# Side-chain replacements in a minibinder against a nucleoside diphosphate kinase regulator

The target is the nucleoside diphosphate kinase regulator from Massilia.

Target sequence: MTHKLPRIFVSSTDFERLMARLRALPIADADRLQGLADELDRADVRDCRAMPADVVMMGSTVTFAIGTGADLTLTLVYPDEMDGQADRISVFAPVGSALLGLPVGARIEWPRPDGLTQLITIKQVS

Starting minibinder sequence: MSEREWEELLRALRENEERLKRNPSAMIPLGRRFGIRADELLDFYLYPLTPDEYVRRLRRRRAR

Structure prediction before any mutation:
């Protein structure tokens, strides 16, 4: 018996704002973000009051580890909220897209150029 | 970035490589100093890059 990866959880507010931003993108950006659009299409969309407490949402501060390395903490934002801050990551950047809607404990497989897989592990969401 | 700023970044990465790899949050002040986004900083950790390789990758990425 194989287990499927769970659907991501997205608040109804975040879902509508993300979809609106994706629809407004230039063609060059839209192809790159098709994976995020697909994830949103199959997401478990909930009212914000029904969202699990440990799930990455827009505006969440996320602590995660890359491989066996020490933790890194970044805040997930829309591109216009970056404000030049190096500790903010756009939801439209590849790692930002991968974090959205996942709970503490989730593991994300990240392909490396050498053919090996890097692992991103979500440690804390606040 | 000017050529001088690229050289300063490379020196900082070379001189601090072990500390930066032990403590990825230490890259945040470096990113702020050089105007490097979090997604750009993460390449240093997602891929097995030396400081030289990282700076070359970042310069290539920004040339687009």
């Amino acid at each position: 018996m194989t287990h499927k990866l769970p659907r991501i959880f997205v608040s109804s507010t975040d879902f509508e704002r993300l979809m609106a931003r994706l629809r407004a993108l230039p063609i060059a950006d839209a192809d790159r973000l098709q994976g995020l659009a697909d994830e949103l299409d199959r997401a478990d969309v909930r009212d914000c009051r029904a969202m699990p407490a440990d799930v990455v949402m827009m505006g969440s501060t996320v602590t995660f580890a890359i491989g066996t390395g020490a933790d890194l903490t970044l805040t997930l934002v829309y591109p216009d909220e970056m404000d030049g801050q190096a500790d903010r990551i756009s939801v439209f950047a590849p790692v930002g897209s991968a974090l959205l809607g996942l709970p503490v404990g989730a593991r994300i497989e990240w392909p490396r150029p050498d053919g090996l897989t890097q692992l991103i592990t979500i440690k804390q969401v606040s | 970035m000017s050529e001088r700023e690229w050289e300063e970044l490379l020196r900082a990465l070379r001189e601090n490589e072990e500390r930066l790899k032990r403590n990825p949050s230490a890259m945040i002040p470096l990113g702020r100093r050089f105007g490097i986004r979090a997604d750009e900083l993460l390449d240093f950790y997602l891929y097995p890059l030396t400081p030289d390789e990282y700076v070359r990758r970042l310069r290539r990425r920004r040339a687009r």

All structures here are modeled, and every statement about binding is a prediction drawn from those models rather than a measurement.

## Round 1: Ser25Asn and Val55Ile

Ser25Asn and Val55Ile together are predicted to strengthen binding over the starting design. In binder helix 2, Ser25 only grazes target Leu72, whereas the longer Asn25 rests against it and hydrogen-bonds to the backbone of target Thr73. Position 55, in helix 4, has no lasting target contact in either form, so the new amide is the likelier contributor. This variant becomes the reference.

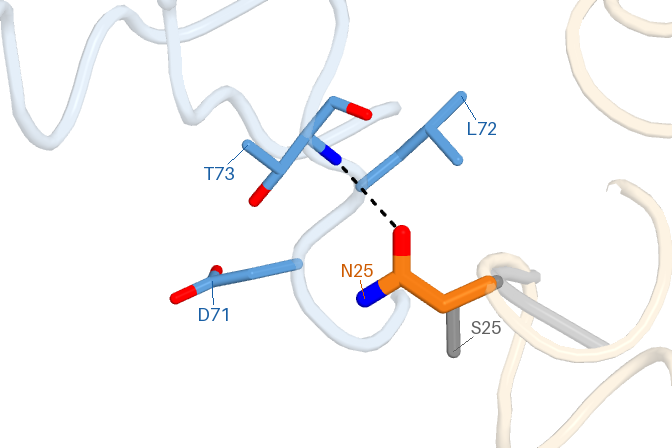
Ser25Asn beside target Asp71, Leu72 and Thr73, with the old side chain gray, the new one orange and target residues blue. These views use one predicted model apiece and draw its polar contacts as dashes; the discussion ignores those that don't recur across predictions.

## Round 2: Ile36Val and Leu42Ile

The predicted effect of Ile36Val with Leu42Ile is negative, and the reference stands. Binder loop residue 36 stays marginally in touch with target Ala86. In helix 3, Ile42 keeps leucine's contacts with target Phe64, Leu72 and Val95 but trades Leu74 for Ile66. Branching nearer the backbone may suit this hydrophobic patch less well, though neither replacement is tested alone.

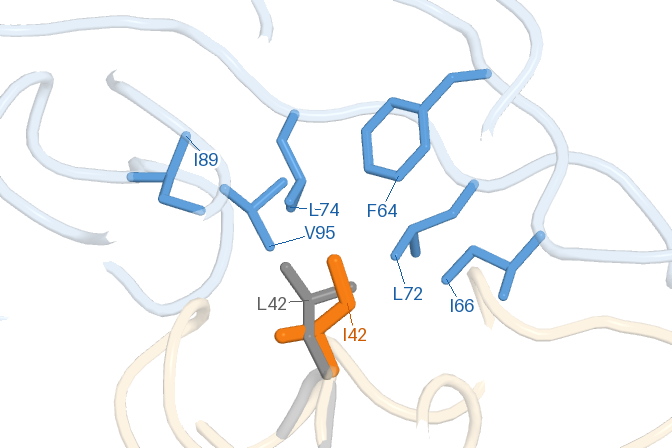
Leu42Ile among target Phe64, Ile66, Leu72, Leu74 and Val95.

## Round 3: Pro24Arg and Leu46Met

Pro24Arg with Leu46Met gives a large predicted loss and is discarded. In the reference, binder Pro24 lies against target Ala70 and Leu72, while binder Leu46 meets target Ile66, Trp110 and Ile120. The variant cannot be placed reliably on the target, so it is only an inference that longer, more flexible side chains disturb these nonpolar contacts.

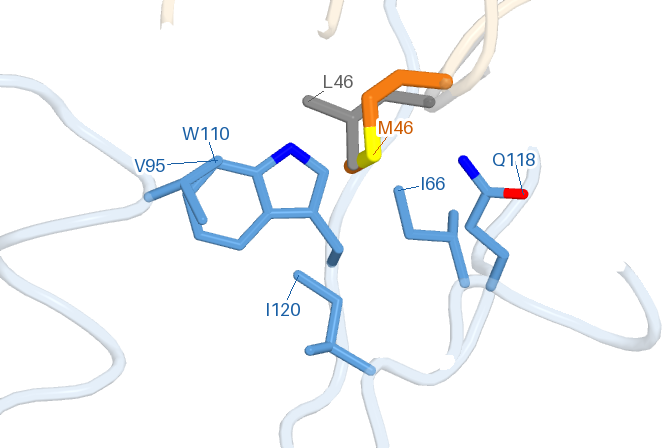
Leu46Met near target Ile66, Val95, Trp110, Gln118 and Ile120.

## Round 4: Ala38Gly, Leu41Ile, Leu42Ala and Pro48Gly

Combining Ala38Gly, Leu41Ile, Leu42Ala and Pro48Gly is predicted to boost binding, and all four enter the reference. In binder helix 3, Gly38 exchanges alanine's contacts with target Leu74 and Ile89 for main-chain hydrogen bonds to the backbone of target Ala86 and Arg88. Ile41 settles against target Leu72 and Ala86, where leucine only skimmed Ala86.

Binder Ala42 gives up most of leucine's hydrophobic contact, and Gly48 loosens the following loop's contact with target Arg112. Elsewhere, binder Pro24 reaches target Asp71, binder Arg37 meets target Met82, and binder Tyr47 gains a backbone hydrogen bond to target Arg112. Smaller side chains may let the helix sit closer, but no single replacement can take the credit.

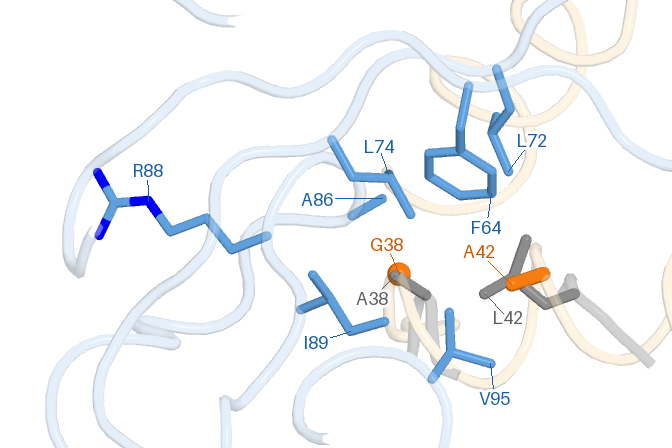
Leu42Ala and Ala38Gly with target Phe64, Leu72, Leu74, Ala86, Arg88 and Ile89.

## Round 5: Ile36Leu and Tyr45Phe

Ile36Leu plus Tyr45Phe is predicted to be advantageous, and both are carried forward. Binder residue 36 still only brushes target Ala86. In helix 3, Phe45 retains tyrosine's contact with target Ile66 and its backbone hydrogen bond to target Gln118, so the hydroxyl appears dispensable. These unchanged contacts do not explain the gain.

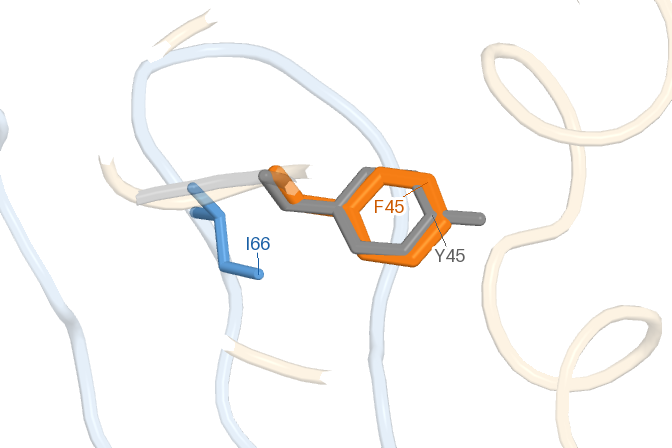
Tyr45Phe beside target Ile66.

## Round 6: Asn25Leu and Leu46Tyr

Asn25Leu with Leu46Tyr is predicted to be severely damaging, leaving the reference unchanged. The modeled placement is uncertain. Leucine at binder position 25 cannot supply a side-chain hydrogen bond to target Thr73, and tyrosine may be too bulky for the space binder Leu46 fills among target Ile66, Val95, Trp110 and Ile120.

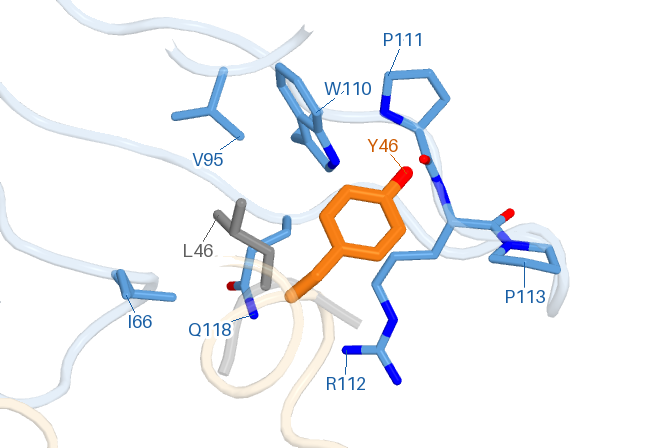
Leu46Tyr, laid onto the earlier design's pose, near target Ile66, Val95, Trp110 and Gln118.

## Round 7: Asp39Ile and Tyr47Phe

Asp39Ile and Tyr47Phe are predicted to weaken binding greatly and are not kept. Binder Ile39 touches target Ile89 and Ala93, as aspartate does. Binder Tyr47, in helix 3, lies against target Trp110, Arg112 and Pro113, with a hydrogen bond to Trp110 and a backbone one to Arg112; Phe47 retains only the Pro113 contact.

Binder Ile28 and Gly38 also lose their links to target Ala86, and binder Arg37 leaves target Met82. New interactions, from binder Asn25 to target Thr73 and a salt bridge from binder Arg32 to target Asp87, do not compensate. The tyrosine hydroxyl may help anchor the helix.

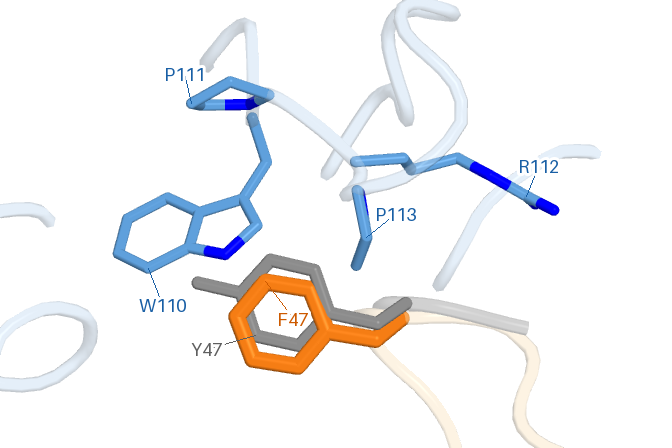
Tyr47Phe beside target Trp110, Pro111, Arg112 and Pro113.

## Round 8: Gly38Ala and Gly48Arg

Gly38Ala and Gly48Arg are predicted to be tolerated, without displacing the reference. Binder Ala38 swaps the backbone hydrogen bonds for contact with target Leu74, Asp87 and Ile89. Binder Arg48 leans on target Arg112, bringing like charges together. Contacts from binder Arg37 to target Met82 and binder Ile41 to target Leu72 disappear. The gains and losses may simply cancel.

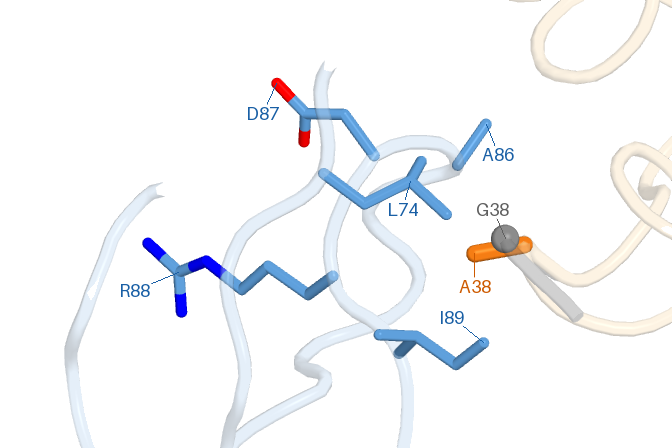
Gly38Ala among target Leu74, Ala86, Asp87, Arg88 and Ile89.

## Round 9: Arg32Gln and Leu36Ala

With Arg32Gln and Leu36Ala, predicted binding is essentially unchanged, and the reference stays. In binder helix 2, Gln32 turns arginine's glancing contact with target Ala86 into a close one and hydrogen-bonds to the backbone of target Gly84 and Ala86. Binder residue 36 remains peripheral. Binder Phe45 loses its backbone bond to target Gln118, perhaps offsetting the new bonds.

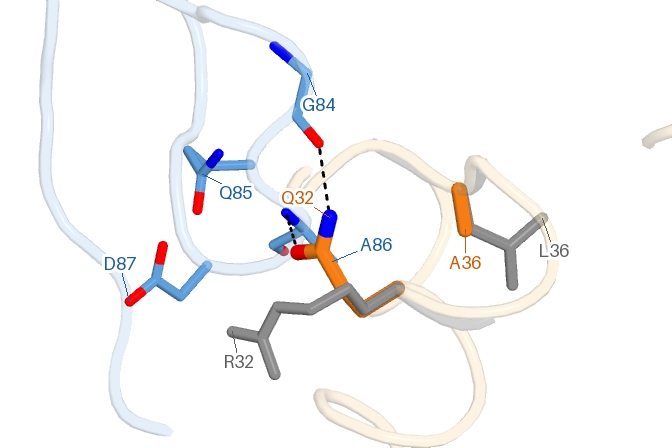
Arg32Gln and Leu36Ala near target Gly84, Gln85, Ala86 and Asp87.

## Round 10: Ala42Trp and Gly48Ala

Ala42Trp with Gly48Ala is predicted to diminish binding sharply and is set aside. Reference Ala42 lightly touches target Leu72 and Leu74, as Gly48 does target Arg112. No dependable complex emerges for the variant. Crowding by the large indole seems a likelier cause than the methyl added to the loop.

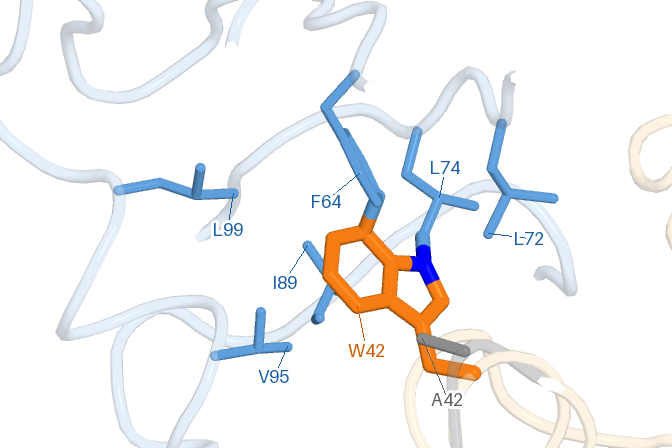
Ala42Trp among target Phe64, Leu72, Leu74, Ile89, Val95 and Leu99.

## Round 11: Asn23Phe and Gly38Trp

For Asn23Phe with Gly38Trp, the predicted effect is strongly negative, and neither is retained. The binder's position becomes uncertain. Its loop residue Asn23 only skims target Ala70 in the reference, whereas Gly38 bonds to the backbone of target Ala86 and Arg88. Tryptophan plausibly prevents that close approach.

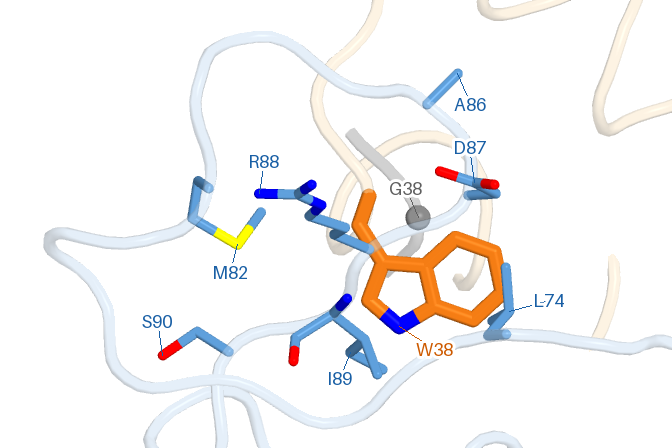
Gly38Trp, overlaid on the earlier design's pose, with target Leu74, Met82, Ala86, Arg88 and Ile89.

## Round 12: Asn23His and Gly48Asn

Asn23His and Gly48Asn are predicted to be neutral together, so the reference holds. Binder His23 loses the faint contact with target Ala70, and Asn48 stays at the edge of target Arg112. Binder Asn25 engages target Thr73 further, while binder Phe45 loses its backbone bond to target Gln118. Neither loop side chain appears to contribute much.

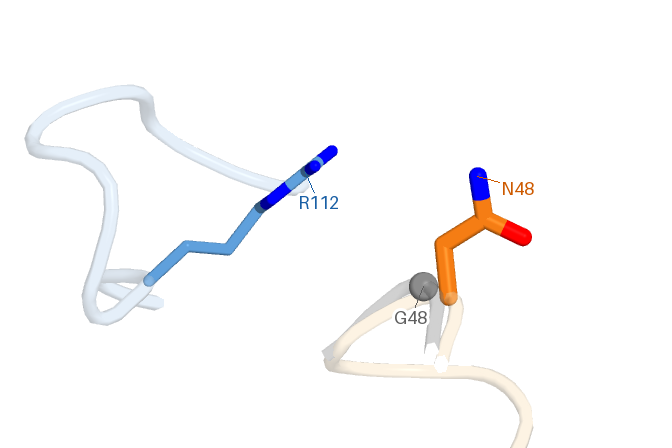
Gly48Asn beside target Arg112.

## Round 13: Asp39Asn and Tyr47Phe

Asp39Asn with Tyr47Phe brings a predicted loss and is dropped. Binder Asn39 preserves the contacts with target Ile89 and Ala93. Phe47 still rests on target Trp110 and Pro113 but lacks the hydrogen bond to Trp110 and the links to Arg112. As in round 7, this suggests that the hydroxyl matters, although binder Asp39 is replaced both times.

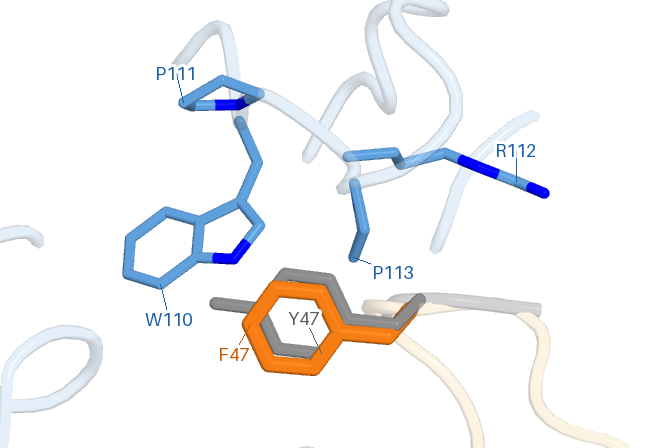
Tyr47Phe with target Trp110, Pro111, Arg112 and Pro113.

## Round 14: Arg22Tyr and Leu46Gln

Arg22Tyr and Leu46Gln are predicted to be highly damaging and are not adopted. Modeling yields no trustworthy arrangement. Arg22, in binder helix 1, scarcely reaches target Ala70 in the reference, so suspicion falls on Gln46, which would put a polar amide among target Ile66, Val95, Trp110 and Ile120.

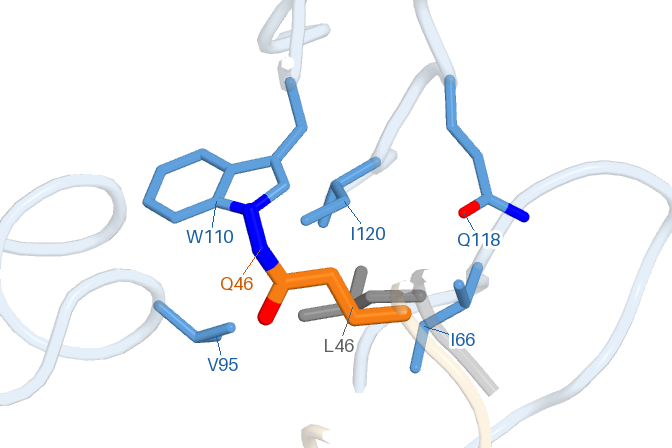
Leu46Gln among target Ile66, Val95, Trp110, Gln118 and Ile120.

## Round 15: Asn25Val and Asp39Glu

Asn25Val plus Asp39Glu produces a steep predicted loss, and the reference remains. Binder Val25 loses the hydrogen bond to target Thr73 and most contact with Leu72, while binder Pro24 leaves target Asp71. Binder Glu39 keeps its neighbors and adds a hydrogen bond to the backbone of target Ser90. The contacts thus point toward position 25, without isolating it.

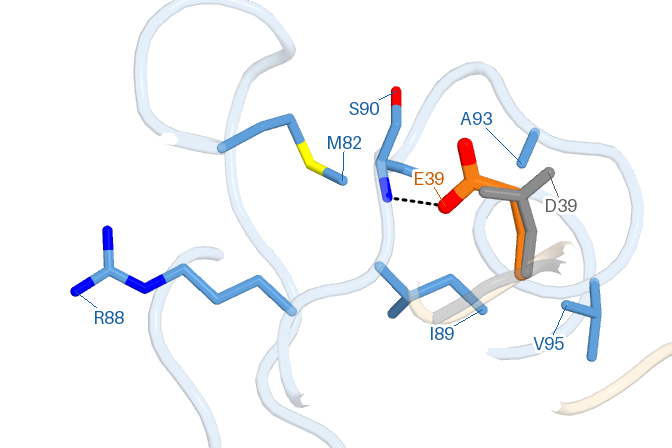
Asp39Glu near target Ile89, Ser90 and Ala93.

## Round 16: Lys21Phe and Leu36Ala

Lys21Phe with Leu36Ala is predicted to weaken binding and is not carried forward. Either residue at binder position 21, in helix 1, only grazes target Ala70. Binder Ala36 remains lightly in touch with target Ala86 and now also Gln85. Such marginal contacts leave the loss unexplained.

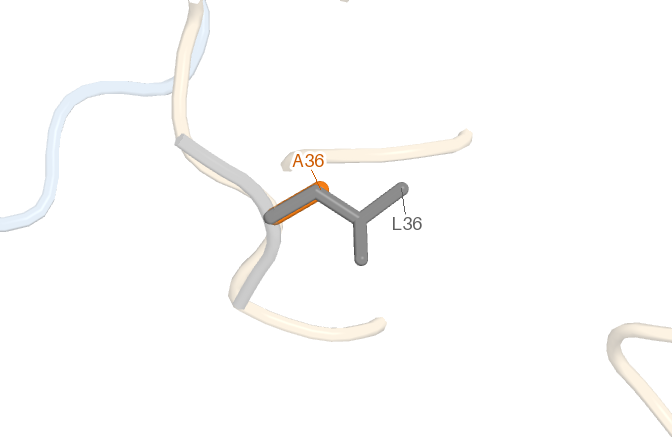
Leu36Ala, with no target residue close enough to be drawn.

## Round 17: Ile28Thr and Arg32His

Ile28Thr and Arg32His are predicted to diminish binding, so the reference is kept. In binder helix 2, the smaller, more polar Thr28 largely gives up isoleucine's contact with target Ala86 and Asp87. His32 settles against target Gln85 and Ala86 and bonds to the latter's backbone. Binder Asn25 gains a hydrogen bond to target Thr73, while binder Phe45 loses its bond to target Gln118. The lost packing may outweigh the polar additions.

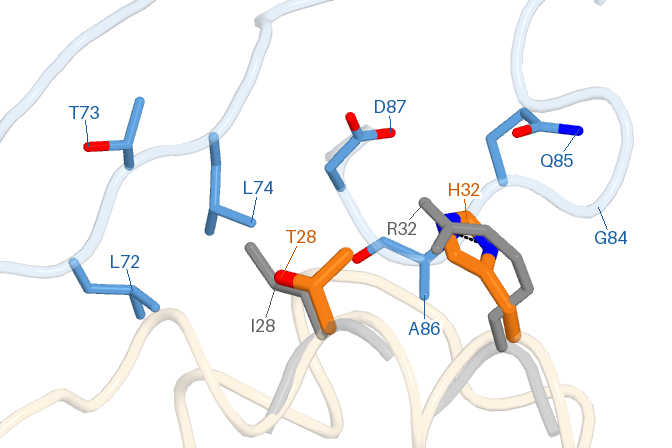
Ile28Thr and Arg32His near target Thr73, Gln85, Ala86 and Asp87.

## Round 18: Arg22Lys, Asp39Tyr, Ala42Tyr and Gly48Thr

Together, Arg22Lys, Asp39Tyr, Ala42Tyr and Gly48Thr have a strongly negative predicted effect, and all are discarded. The variant has no well-defined placement. Binder positions 22 and 48 are peripheral in the reference, but Asp39 faces target Ile89 and Ala93, and Ala42 faces target Leu72 and Leu74. Tyrosines on successive turns could push helix 3 away from this surface.

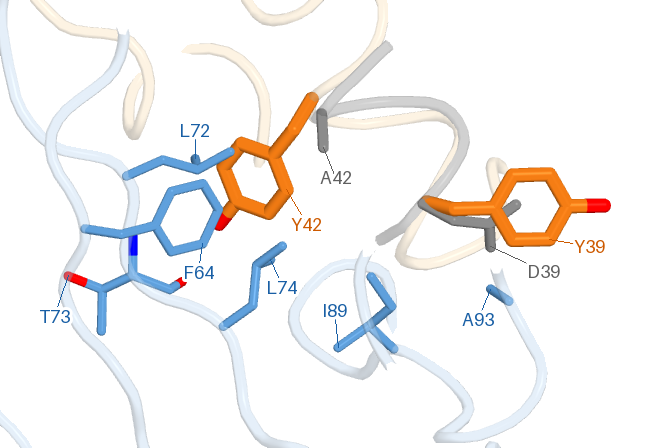
Asp39Tyr and Ala42Tyr, laid onto the earlier design's pose, with target Phe64, Leu72, Leu74, Ile89 and Ala93.

## Round 19: Gly38Trp and Phe45Lys

Gly38Trp with Phe45Lys gives a large predicted loss and is not retained. The complex cannot be modeled reliably. Tryptophan at binder position 38 again probably obstructs the approach to target Ala86 and Arg88, while lysine puts a charged chain in place of the ring that covers target Ile66.

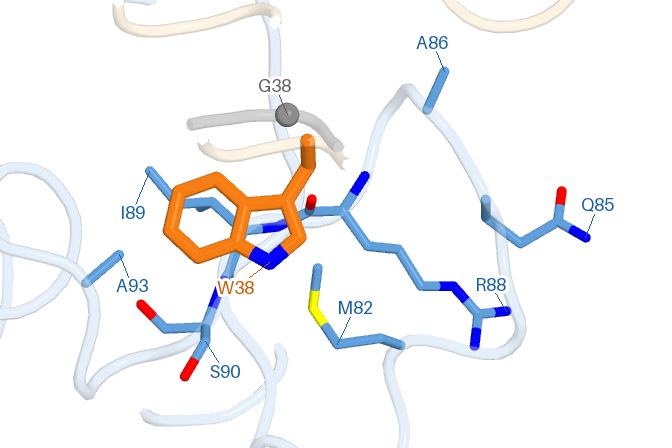
Gly38Trp, overlaid on the earlier design's pose, near target Met82, Ala86, Arg88 and Ile89.

## The final design

The best design is the reference established in round 5, carrying Ser25Asn, Ile36Leu, Ala38Gly, Leu41Ile, Leu42Ala, Tyr45Phe, Pro48Gly and Val55Ile. It shows a large predicted gain over the start, and its interface is modeled with confidence.

Final sequence: MSEREWEELLRALRENEERLKRNPNAMIPLGRRFGLRGDEIADFFLYGLTPDEYIRRLRRRRAR

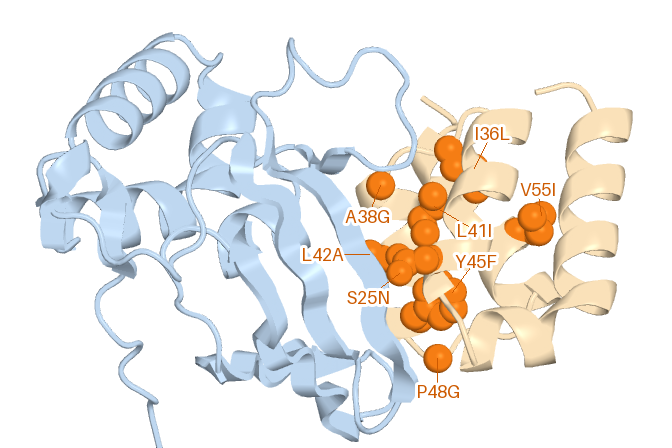
The final complex, with the target pale blue, the binder pale orange and side chains that differ from the start as orange spheres.

## What the target wants from a binder

The predictions favor a closely seated helix 3, although each positional preference is inferred from combined replacements. Binder position 38 is best kept small: glycine bonds to the backbone of target Ala86 and Arg88, and alanine appears tolerated. Binder Asp39 meets target Ile89 and Ala93, and Ile41 meets target Leu72 and Ala86, beside a compact Ala42.

Farther along, the models favor an aromatic ring at binder position 45 against target Ile66, leucine at 46 among target Ile66, Val95, Trp110 and Ile120, and tyrosine at 47 to hydrogen-bond with target Trp110. In helix 2, they favor Pro24 against target Ala70 to Leu72, Asn25 bonded to the backbone of target Thr73, and hydrophobic Ile28 against target Ala86 and Asp87. Binder Arg37 adds a loop contact with target Met82.

The predictions disfavor bulky aromatics at binder positions 38 and 42, replacing Leu46, and removing the Asn25 amide or Tyr47 hydroxyl. Peripheral positions 23, 32 and 48 accept some variation, but the variants with extra hydrogen bonds from position 32 show no predicted gain.